A tryptophan on a short helix, flanked by leucine and proline, is the landmark of this site on a bacterial SRPBCC family protein. The binder that faces it is an 83-residue miniprotein with three helices.

Target sequence: MWLSVRPADIGFVDRARHRFTYDYRVAASATEVFEAVSDPEAFARWFPDLRAARWLTVAPHGAGSVREVALKLIAVRERVLAYEPGRRFAFTITGANRPLLAKMVEDFRLTARDDGTTRVQWTVAYRPLLWARPIAPLVRPIFGRLFERATERLIAHHAG

Starting binder sequence: EPVTEEELREVAAEFFDELAEWIEEGENGDEEEIEDARQMVEAYRRDPDYFFDFENFDEETREIFYPMFALMFGFLRFLRRRR

Predicted starting complex, target first:
Amino acid sequence: MWLSVRPADIGFVDRARHRFTYDYRVAASATEVFEAVSDPEAFARWFPDLRAARWLTVAPHGAGSVREVALKLIAVRERVLAYEPGRRFAFTITGANRPLLAKMVEDFRLTARDDGTTRVQWTVAYRPLLWARPIAPLVRPIFGRLFERATERLIAHHAG
Amino acid sequence: EPVTEEELREVAAEFFDELAEWIEEGENGDEEEIEDARQMVEAYRRDPDYFFDFENFDEETREIFYPMFALMFGFLRFLRRRR
Repeated sequence: MWLSVRPADIGFVDRARHRFTYDYRVAASATEVFEAVSDPEAFARWFPDLRAARWLTVAPHGAGSVREVALKLIAVRERVLAYEPGRRFAFTITGANRPLLAKMVEDFRLTARDDGTTRVQWTVAYRPLLWARPIAPLVRPIFGRLFERATERLIAHHAG
Repeated sequence: EPVTEEELREVAAEFFDELAEWIEEGENGDEEEIEDARQMVEAYRRDPDYFFDFENFDEETREIFYPMFALMFGFLRFLRRRR
């Protein structure tokens, strides 16, 4: 069952009380990394526990496009907020199949380096639903481990 | 602690009855929280069986998440009963 999640603007990345932040380097160009995180087929090749990913909106894709991602634990619908090839891919959650999230924005900031690698700054900013707050300390490490595995896999995906 | 789907459904039914009452009291709540709660009650009441369709959970995942969801649904009910 799809539950609506209240969309947030990109500024929520800086306002949210709860966040995960990752800052790492990938041995690939910024264009390659952008495709790896934005294109559902590419995304499905590396993201852990991903069962399916697809665009729900028709091409061409950009801000306002909607992507559906089904993971082992949760499925979400994501509306694109920033679509800047090689520089930034960000989205707000607009639907989920678990009653956990009030708001969430994910923001991938990409910086090309002179040696051909890319710096990735990934932020997951969120607010749990009121009734999910008592279990939030239990839920956080589960998703934190998932995001840590995702970071490790993206790095490994492009390593030599 | 293992929780069966039946136990989860029982705690959830009480939770959503209490959440519906909280919505009716709504002048004291945050507008977004009230609207989120209203949507959730509506979704649950439309199809309670589908709301708990965990077909995407394997056995290991169910053993972790069923107790957590039961705790989430039971927490509000316990607080309201004690008042």

Every complex described here is a computed model, and every binding outcome is a prediction drawn from such models, not a measurement.

That tryptophan is the target's Trp131, and all three binder helices reach it. Around it lie the target's nonpolar Leu3, Pro99, Leu130 and Ile135, with Arg6, Lys103 and Arg127 to one side. Each round adds mutations to the template, the best design so far. Mutations always refer to the binder.

Round 1 makes E33R+E35N in helix 2, where Glu33 grazes the target's Leu130 and Glu35 grazes its Arg6. Predicted binding is reduced. Arg33 lies against Leu130, while Asn35 stays marginal. Removing two negative charges and adding a positive one may suit this basic part of the target poorly.

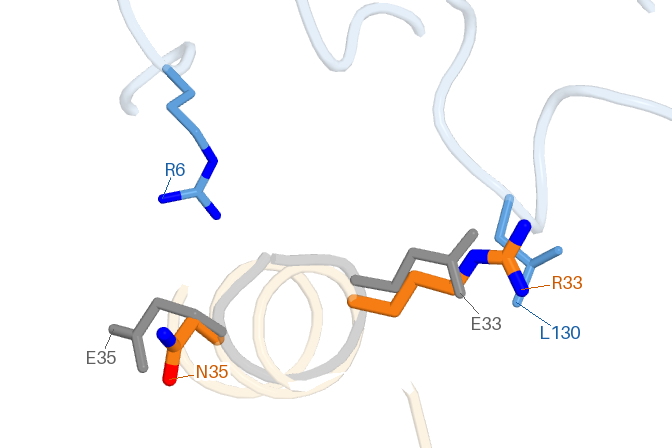
E33R+E35N beside target Arg6 and Leu130, with old side chains in gray, new ones in orange and target residues in blue. Here and below, any dashes link polar atoms that lie close in one sampled model; the description keeps to bonds found in a majority of the models.

Round 2 tries W22F+M40A. Trp22, in helix 1, rests on the target's Leu130, and Met40, in helix 2, touches its Leu3, Pro99 and Trp131. The modelled interface deteriorates. Phe22 has no consistent partner and Ala40 keeps only Trp131. Lost nonpolar contact is a plausible cause, though this round cannot apportion it between the two positions.

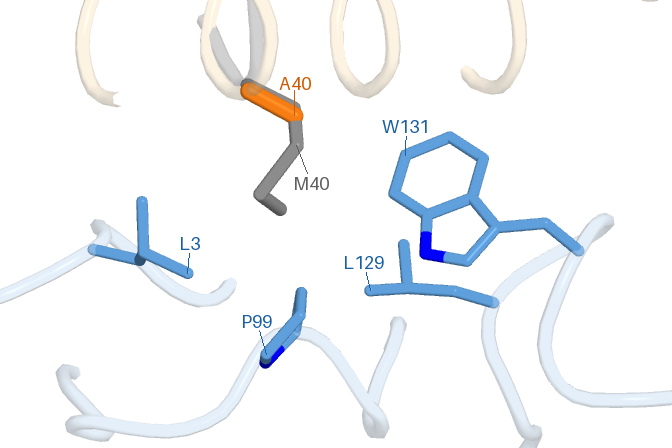
M40A with target Leu3, Pro99, Leu129 and Trp131.

Round 3 combines D36Y+D58G+F75L. Asp36 forms a salt bridge with the target's Arg6 and touches Leu129, the loop residue Asp58 pairs with target Lys72, and Phe75 in helix 3 sits against target Pro134. Predicted affinity falls sharply. No reliable complex emerges, so there are no new contacts to inspect. A rigid tyrosine ring may fit badly at 36, or leucine may cover less than phenylalanine.

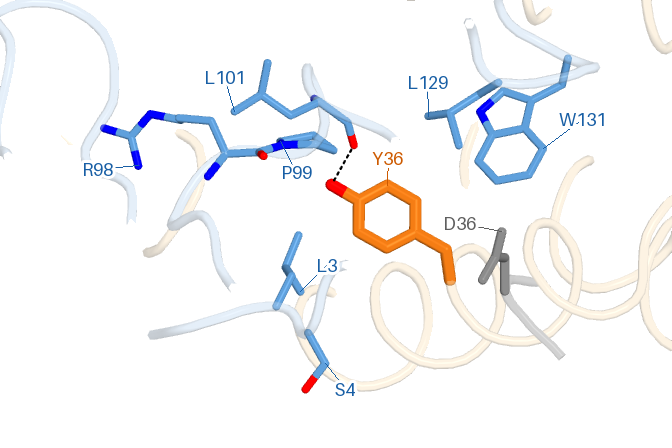
D36Y among target Leu3, Ser4, Arg98, Pro99, Leu101, Leu129 and Trp131.

In round 4, E33V+Q39H replaces the lightly engaged Glu33 and also Gln39, which hydrogen-bonds to the backbone of target Ser4. The calculation strongly disfavors the pair, and the binder's placement becomes uncertain. Histidine may lack the reach for that hydrogen bond, while valine removes a charge and is a poorer helix former.

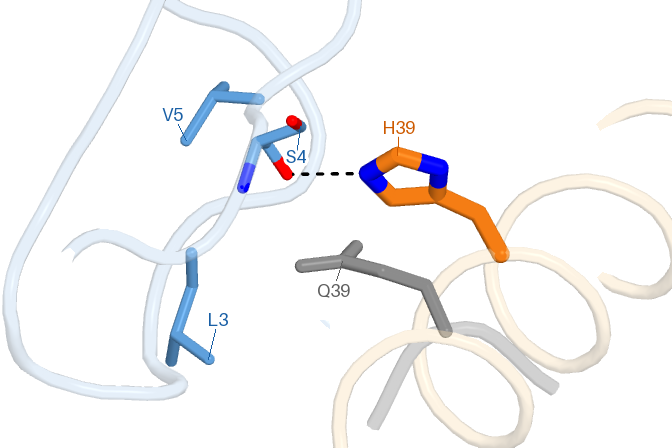
Q39H next to target Leu3, Ser4 and Val5.

Round 5 introduces M40F+F65K+M72R. Met40 contacts the target's Leu3, Pro99 and Trp131. In helix 3, Phe65 meets target Leu73 and Ile142, and Met72 meets Trp131, Ala132 and Ile135. Predicted affinity is much lower, with no dependable binding geometry. Placing two charges against nonpolar surface is probably costly, and the ring at 40 could add crowding.

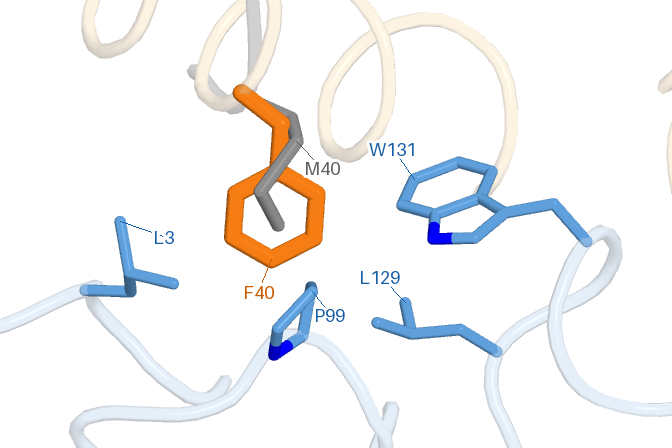
M40F with target Leu3, Pro99, Leu129 and Trp131.

Round 6 brings E33D+F57W+L71R. Glu33 brushes the target's Leu130, Phe57 in the loop lies against its Leu73 and Arg98, and Leu71 in helix 3 touches its Ile135. Predicted binding is greatly improved, and this design becomes the template. Trp57 keeps the old contacts and adds hydrogen bonding to the backbone of target Lys72 and Leu73, which a phenylalanine side chain cannot offer. Arg71 still touches Ile135, presumably through its hydrocarbon stem, and Asp33 remains peripheral. The hydrogen bonding is an attractive explanation, but the three mutations share the credit.

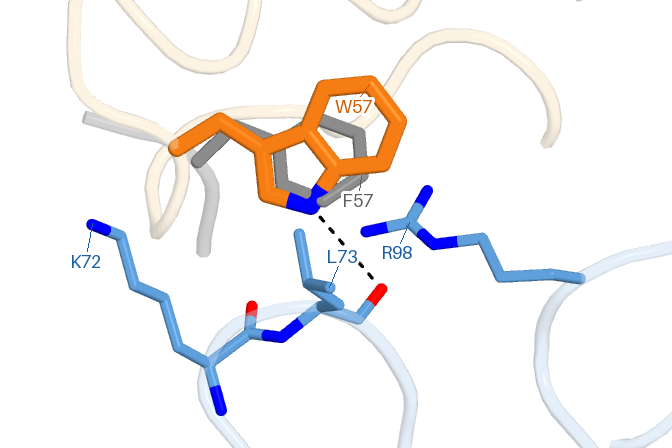
F57W with target Lys72, Leu73 and Arg98.

Round 7 pairs M40A+P67R. Met40 still touches the target's Leu3, Pro99 and Trp131, whereas Pro67 in helix 3 has no regular partner. Predicted affinity increases, and both mutations enter the template. Ala40 makes only faint contact, but Arg67 reaches target Leu138, and the binder's Asp53 gains a salt bridge with target Arg51. The binder's Glu32 loses its bridges to Lys103 and Arg127. Replacing proline may steady helix 3. Since M40A also appeared in round 2, that loss may owe more to W22F, although the backgrounds differ.

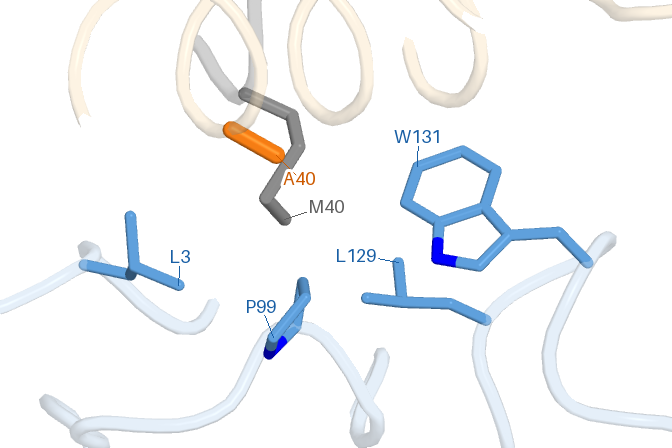
M40A against target Leu3, Pro99, Leu129 and Trp131.

Round 8 tests L19V+M68F. Leu19 in helix 1 contacts the target's Trp131, and Met68 in helix 3 spans its Ile135, Leu138 and Val139. The modelled interface deteriorates markedly. Val19 still meets Trp131, but Phe68 now contacts Leu100 and Trp131, and the binder shifts. Its Trp22 leaves target Leu130, and new salt bridges to Arg127 and Arg133 do not compensate. A stiff ring may be unable to follow the surface that flexible methionine fits.

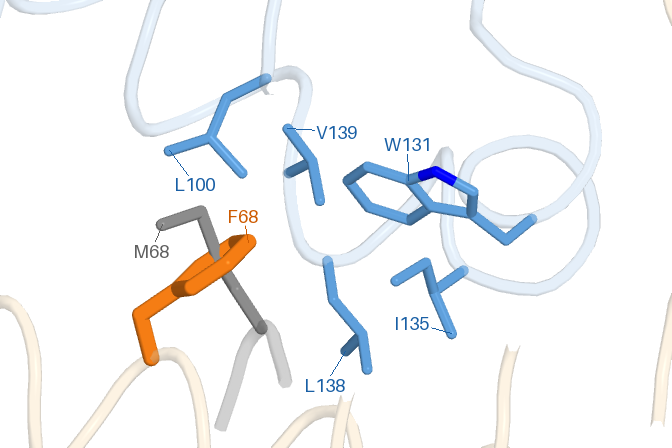
M68F among target Leu100, Trp131, Ile135, Leu138 and Val139.

Round 9 applies M68Q+F75R to that same Met68 and to Phe75, which in this template covers the target's Leu130, Trp131 and Pro134. Predicted binding is greatly reduced, and the model yields no trustworthy arrangement. Both replacements put polar groups on a hydrophobic face, where they would likely shed water without finding partners.

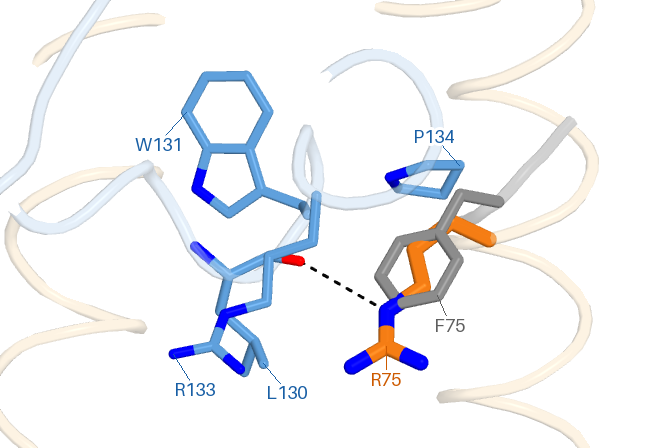
F75R with target Leu130, Trp131, Arg133 and Pro134.

Round 10 makes E35M+Q39E+D58N. Glu35 and Asp58 form salt bridges with the target's Arg6 and Lys72 respectively, and Gln39 touches its Leu3 and hydrogen-bonds to Ser4. Predicted binding is essentially unchanged, so the template stays. Both bridges fade, while Glu39, shaped much like glutamine, preserves the contacts at its position. The two bridges appear dispensable, unless the new charge at 39 offsets their loss.

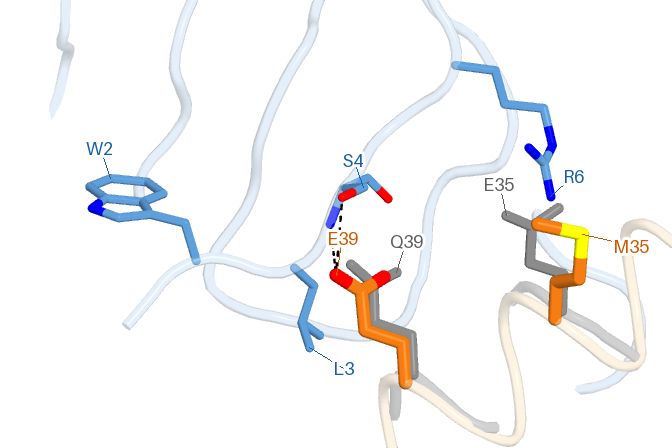
Q39E+E35M beside target Trp2, Leu3, Ser4 and Arg6.

Round 11 turns to A37V+D47E. Ala37 in helix 2 sits against the target's Trp131, and the loop residue Asp47 skims its Met1. Predicted affinity decreases steeply. The new residues keep the same partners, but the binder's Met72 loses target Leu100, its Phe75 loses Leu130 and its Tyr50 loses Asn97. Branched valine may wedge against Trp131 and disturb neighboring packing, though its effect is not isolated.

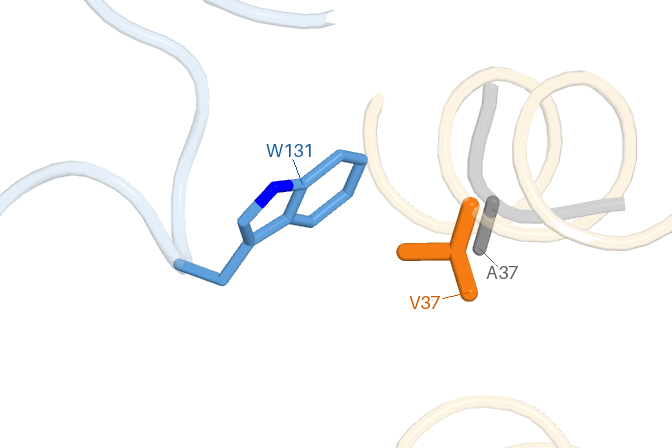
A37V beside target Trp131.

In round 12 the mutations are D33E+N56D. Asp33 now rests on the target's Leu130, and Asn56 in the loop only brushes its Arg51. Predicted affinity stays about level, and neither is kept. Glu33 holds the Leu130 contact, and Asp56 forms a salt bridge with Arg51 to no evident benefit. Either acid seems acceptable at 33, which suggests that E33D was not the main source of the gain in round 6.

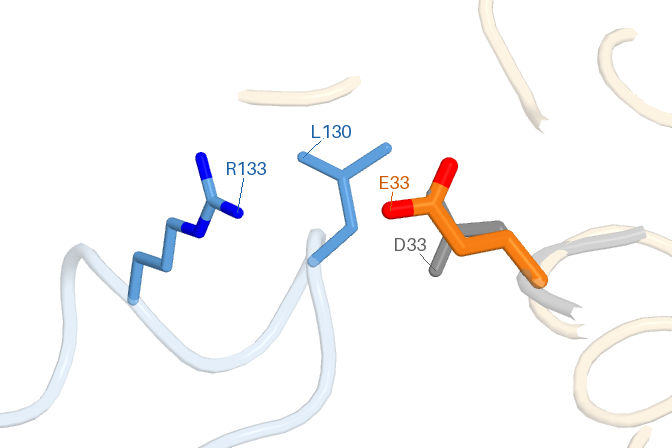
D33E with target Leu130 and Arg133.

Round 13 tries E35Q+R67I, replacing a salt bridge partner of the target's Arg6 and an arginine lying on its Leu138. The calculation shows no clear preference, leaving the template in place. Gln35 hydrogen-bonds to Arg6, and Ile67 keeps the Leu138 contact. Position 67 therefore seems not to need a charge, consistent with packing or proline removal having helped in round 7.

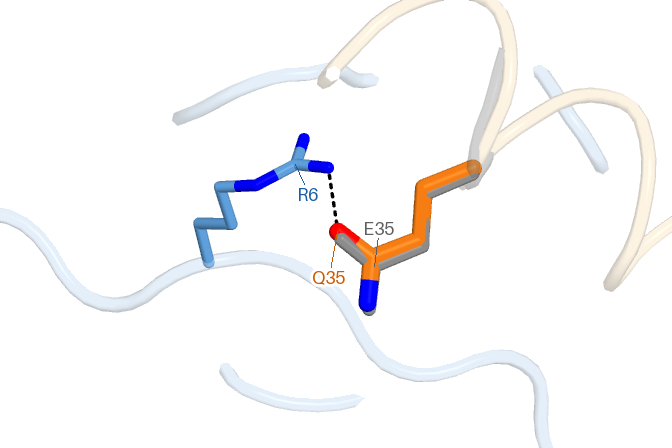
E35Q beside target Arg6.

Round 14 alters the loop after helix 2 with D47P+F51H. Asp47 has only a glancing contact with the target's Met1, while Phe51 lies on its Pro99. Predicted affinity is far lower. Pro47 makes no lasting contact, His51 leaves Pro99, and the binder's Gln39 loses both target Leu3 and the Ser4 backbone. A more polar ring, a constrained backbone or both may unsettle the binder along the target's N-terminal segment.

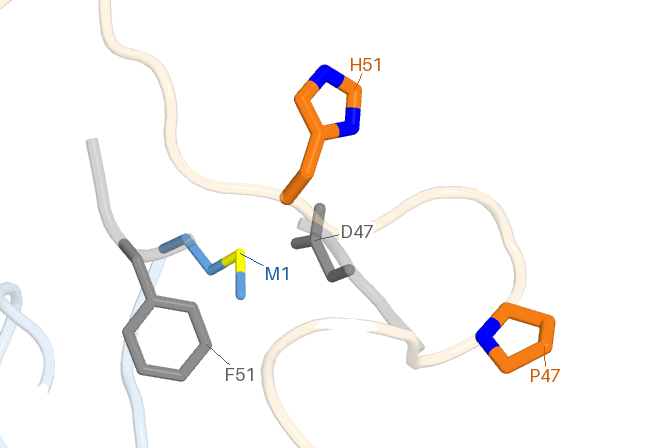
F51H+D47P near target Met1, with the old binder superimposed on the new pose.

Round 15 makes E32D+D36M in helix 2. Both old residues form salt bridges with the target's Arg6. Glu32 also hydrogen-bonds to it through the backbone, and Asp36 touches target Leu129. The modelled interface improves, and the pair joins the template. Asp32 pairs with Arg6, Lys103 and Arg127, while Met36 nestles among Leu3, Pro99, Leu129 and Trp131. The likely benefit is a better match of chemistry, with an acid in the basic cluster and a nonpolar chain in the hydrophobic patch. Methionine can bend to fit, as the tyrosine of round 3 perhaps could not, and it takes over partners that the binder's Met40 once had.

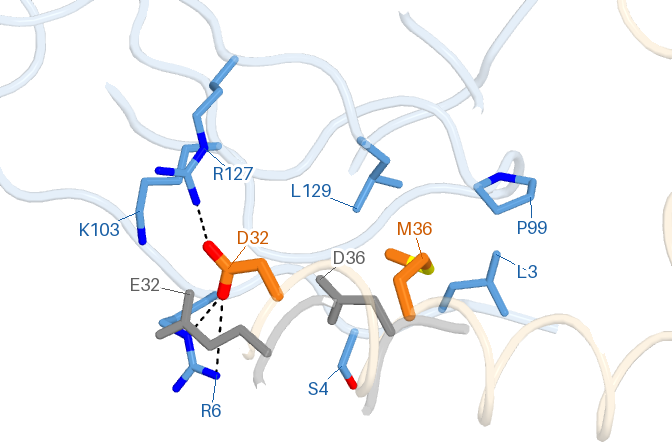
D36M+E32D among target Leu3, Ser4, Arg6, Pro99, Lys103, Arg127 and Leu129.

Round 16 tests E63A+I64F in helix 3, where Glu63 has no stable target contact and Ile64 touches the target's Leu73 and Ile142. Predicted binding is about the same, and the template is retained. Ala63 stays clear of the target. Phe64 adds Leu138 and Val139, but the binder's Met68 loses those same residues, so the larger ring seems merely to redistribute the packing.

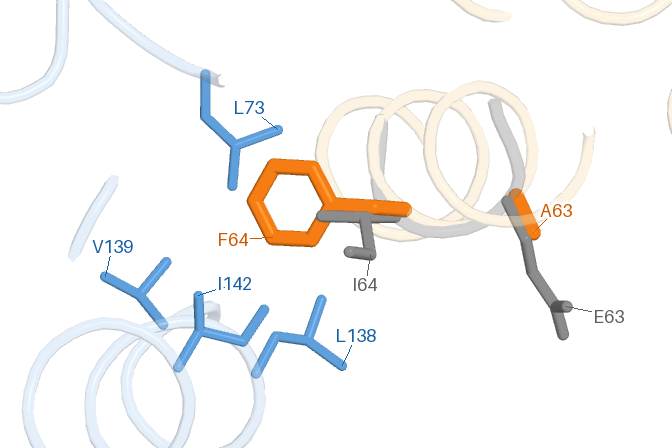
I64F+E63A with target Leu73, Leu138, Val139 and Ile142.

The best design overall is the round 15 template, which carries E32D+E33D+D36M+M40A+F57W+P67R+L71R. Its interface is modelled with confidence, and its predicted affinity is far higher than that of the starting binder. Trp57 is not among the steady contacts in this model, so its lasting role is uncertain.

Final binder sequence: EPVTEEELREVAAEFFDELAEWIEEGENGDEDDIEMARQAVEAYRRDPDYFFDFENWDEETREIFYRMFARMFGFLRFLRRRR

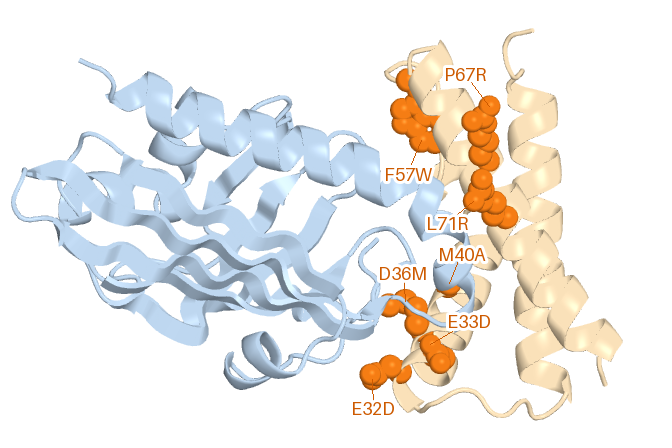
The whole final complex, with the target in pale blue, the binder in pale orange and side chains that differ from the start as orange spheres.

For this target, the predictions favor a close hydrophobic fit around its Trp131, supplied by the binder's Phe15, Leu19, Trp22, Met36, Met72, Phe75 and Leu76, with a small alanine at 37. Flexible methionine suits binder positions 36 and 68, and nonpolar residues at 64 and 65 extend the interface to target Leu73. Binder acids at 30 and 32 complement the target's Arg6, Lys103 and Arg127, and an acid also suits 33. Glutamine or glutamate at 39 holds target Ser4, with the binder's Tyr50 and Phe51 best left aromatic and unchanged nearby. Long side chains at 67 and 71 cover the edge of the patch and can carry a charge, while positions 35, 56 and 58 appear forgiving.

The calculation disfavors designs with polar or charged residues at binder positions 65, 68, 72 or 75, rings at 36, 40 or 68, valine at 37, or a disturbed loop at 47 and 51. Each of these was tested alongside other mutations, so the cautions apply most firmly to those combinations.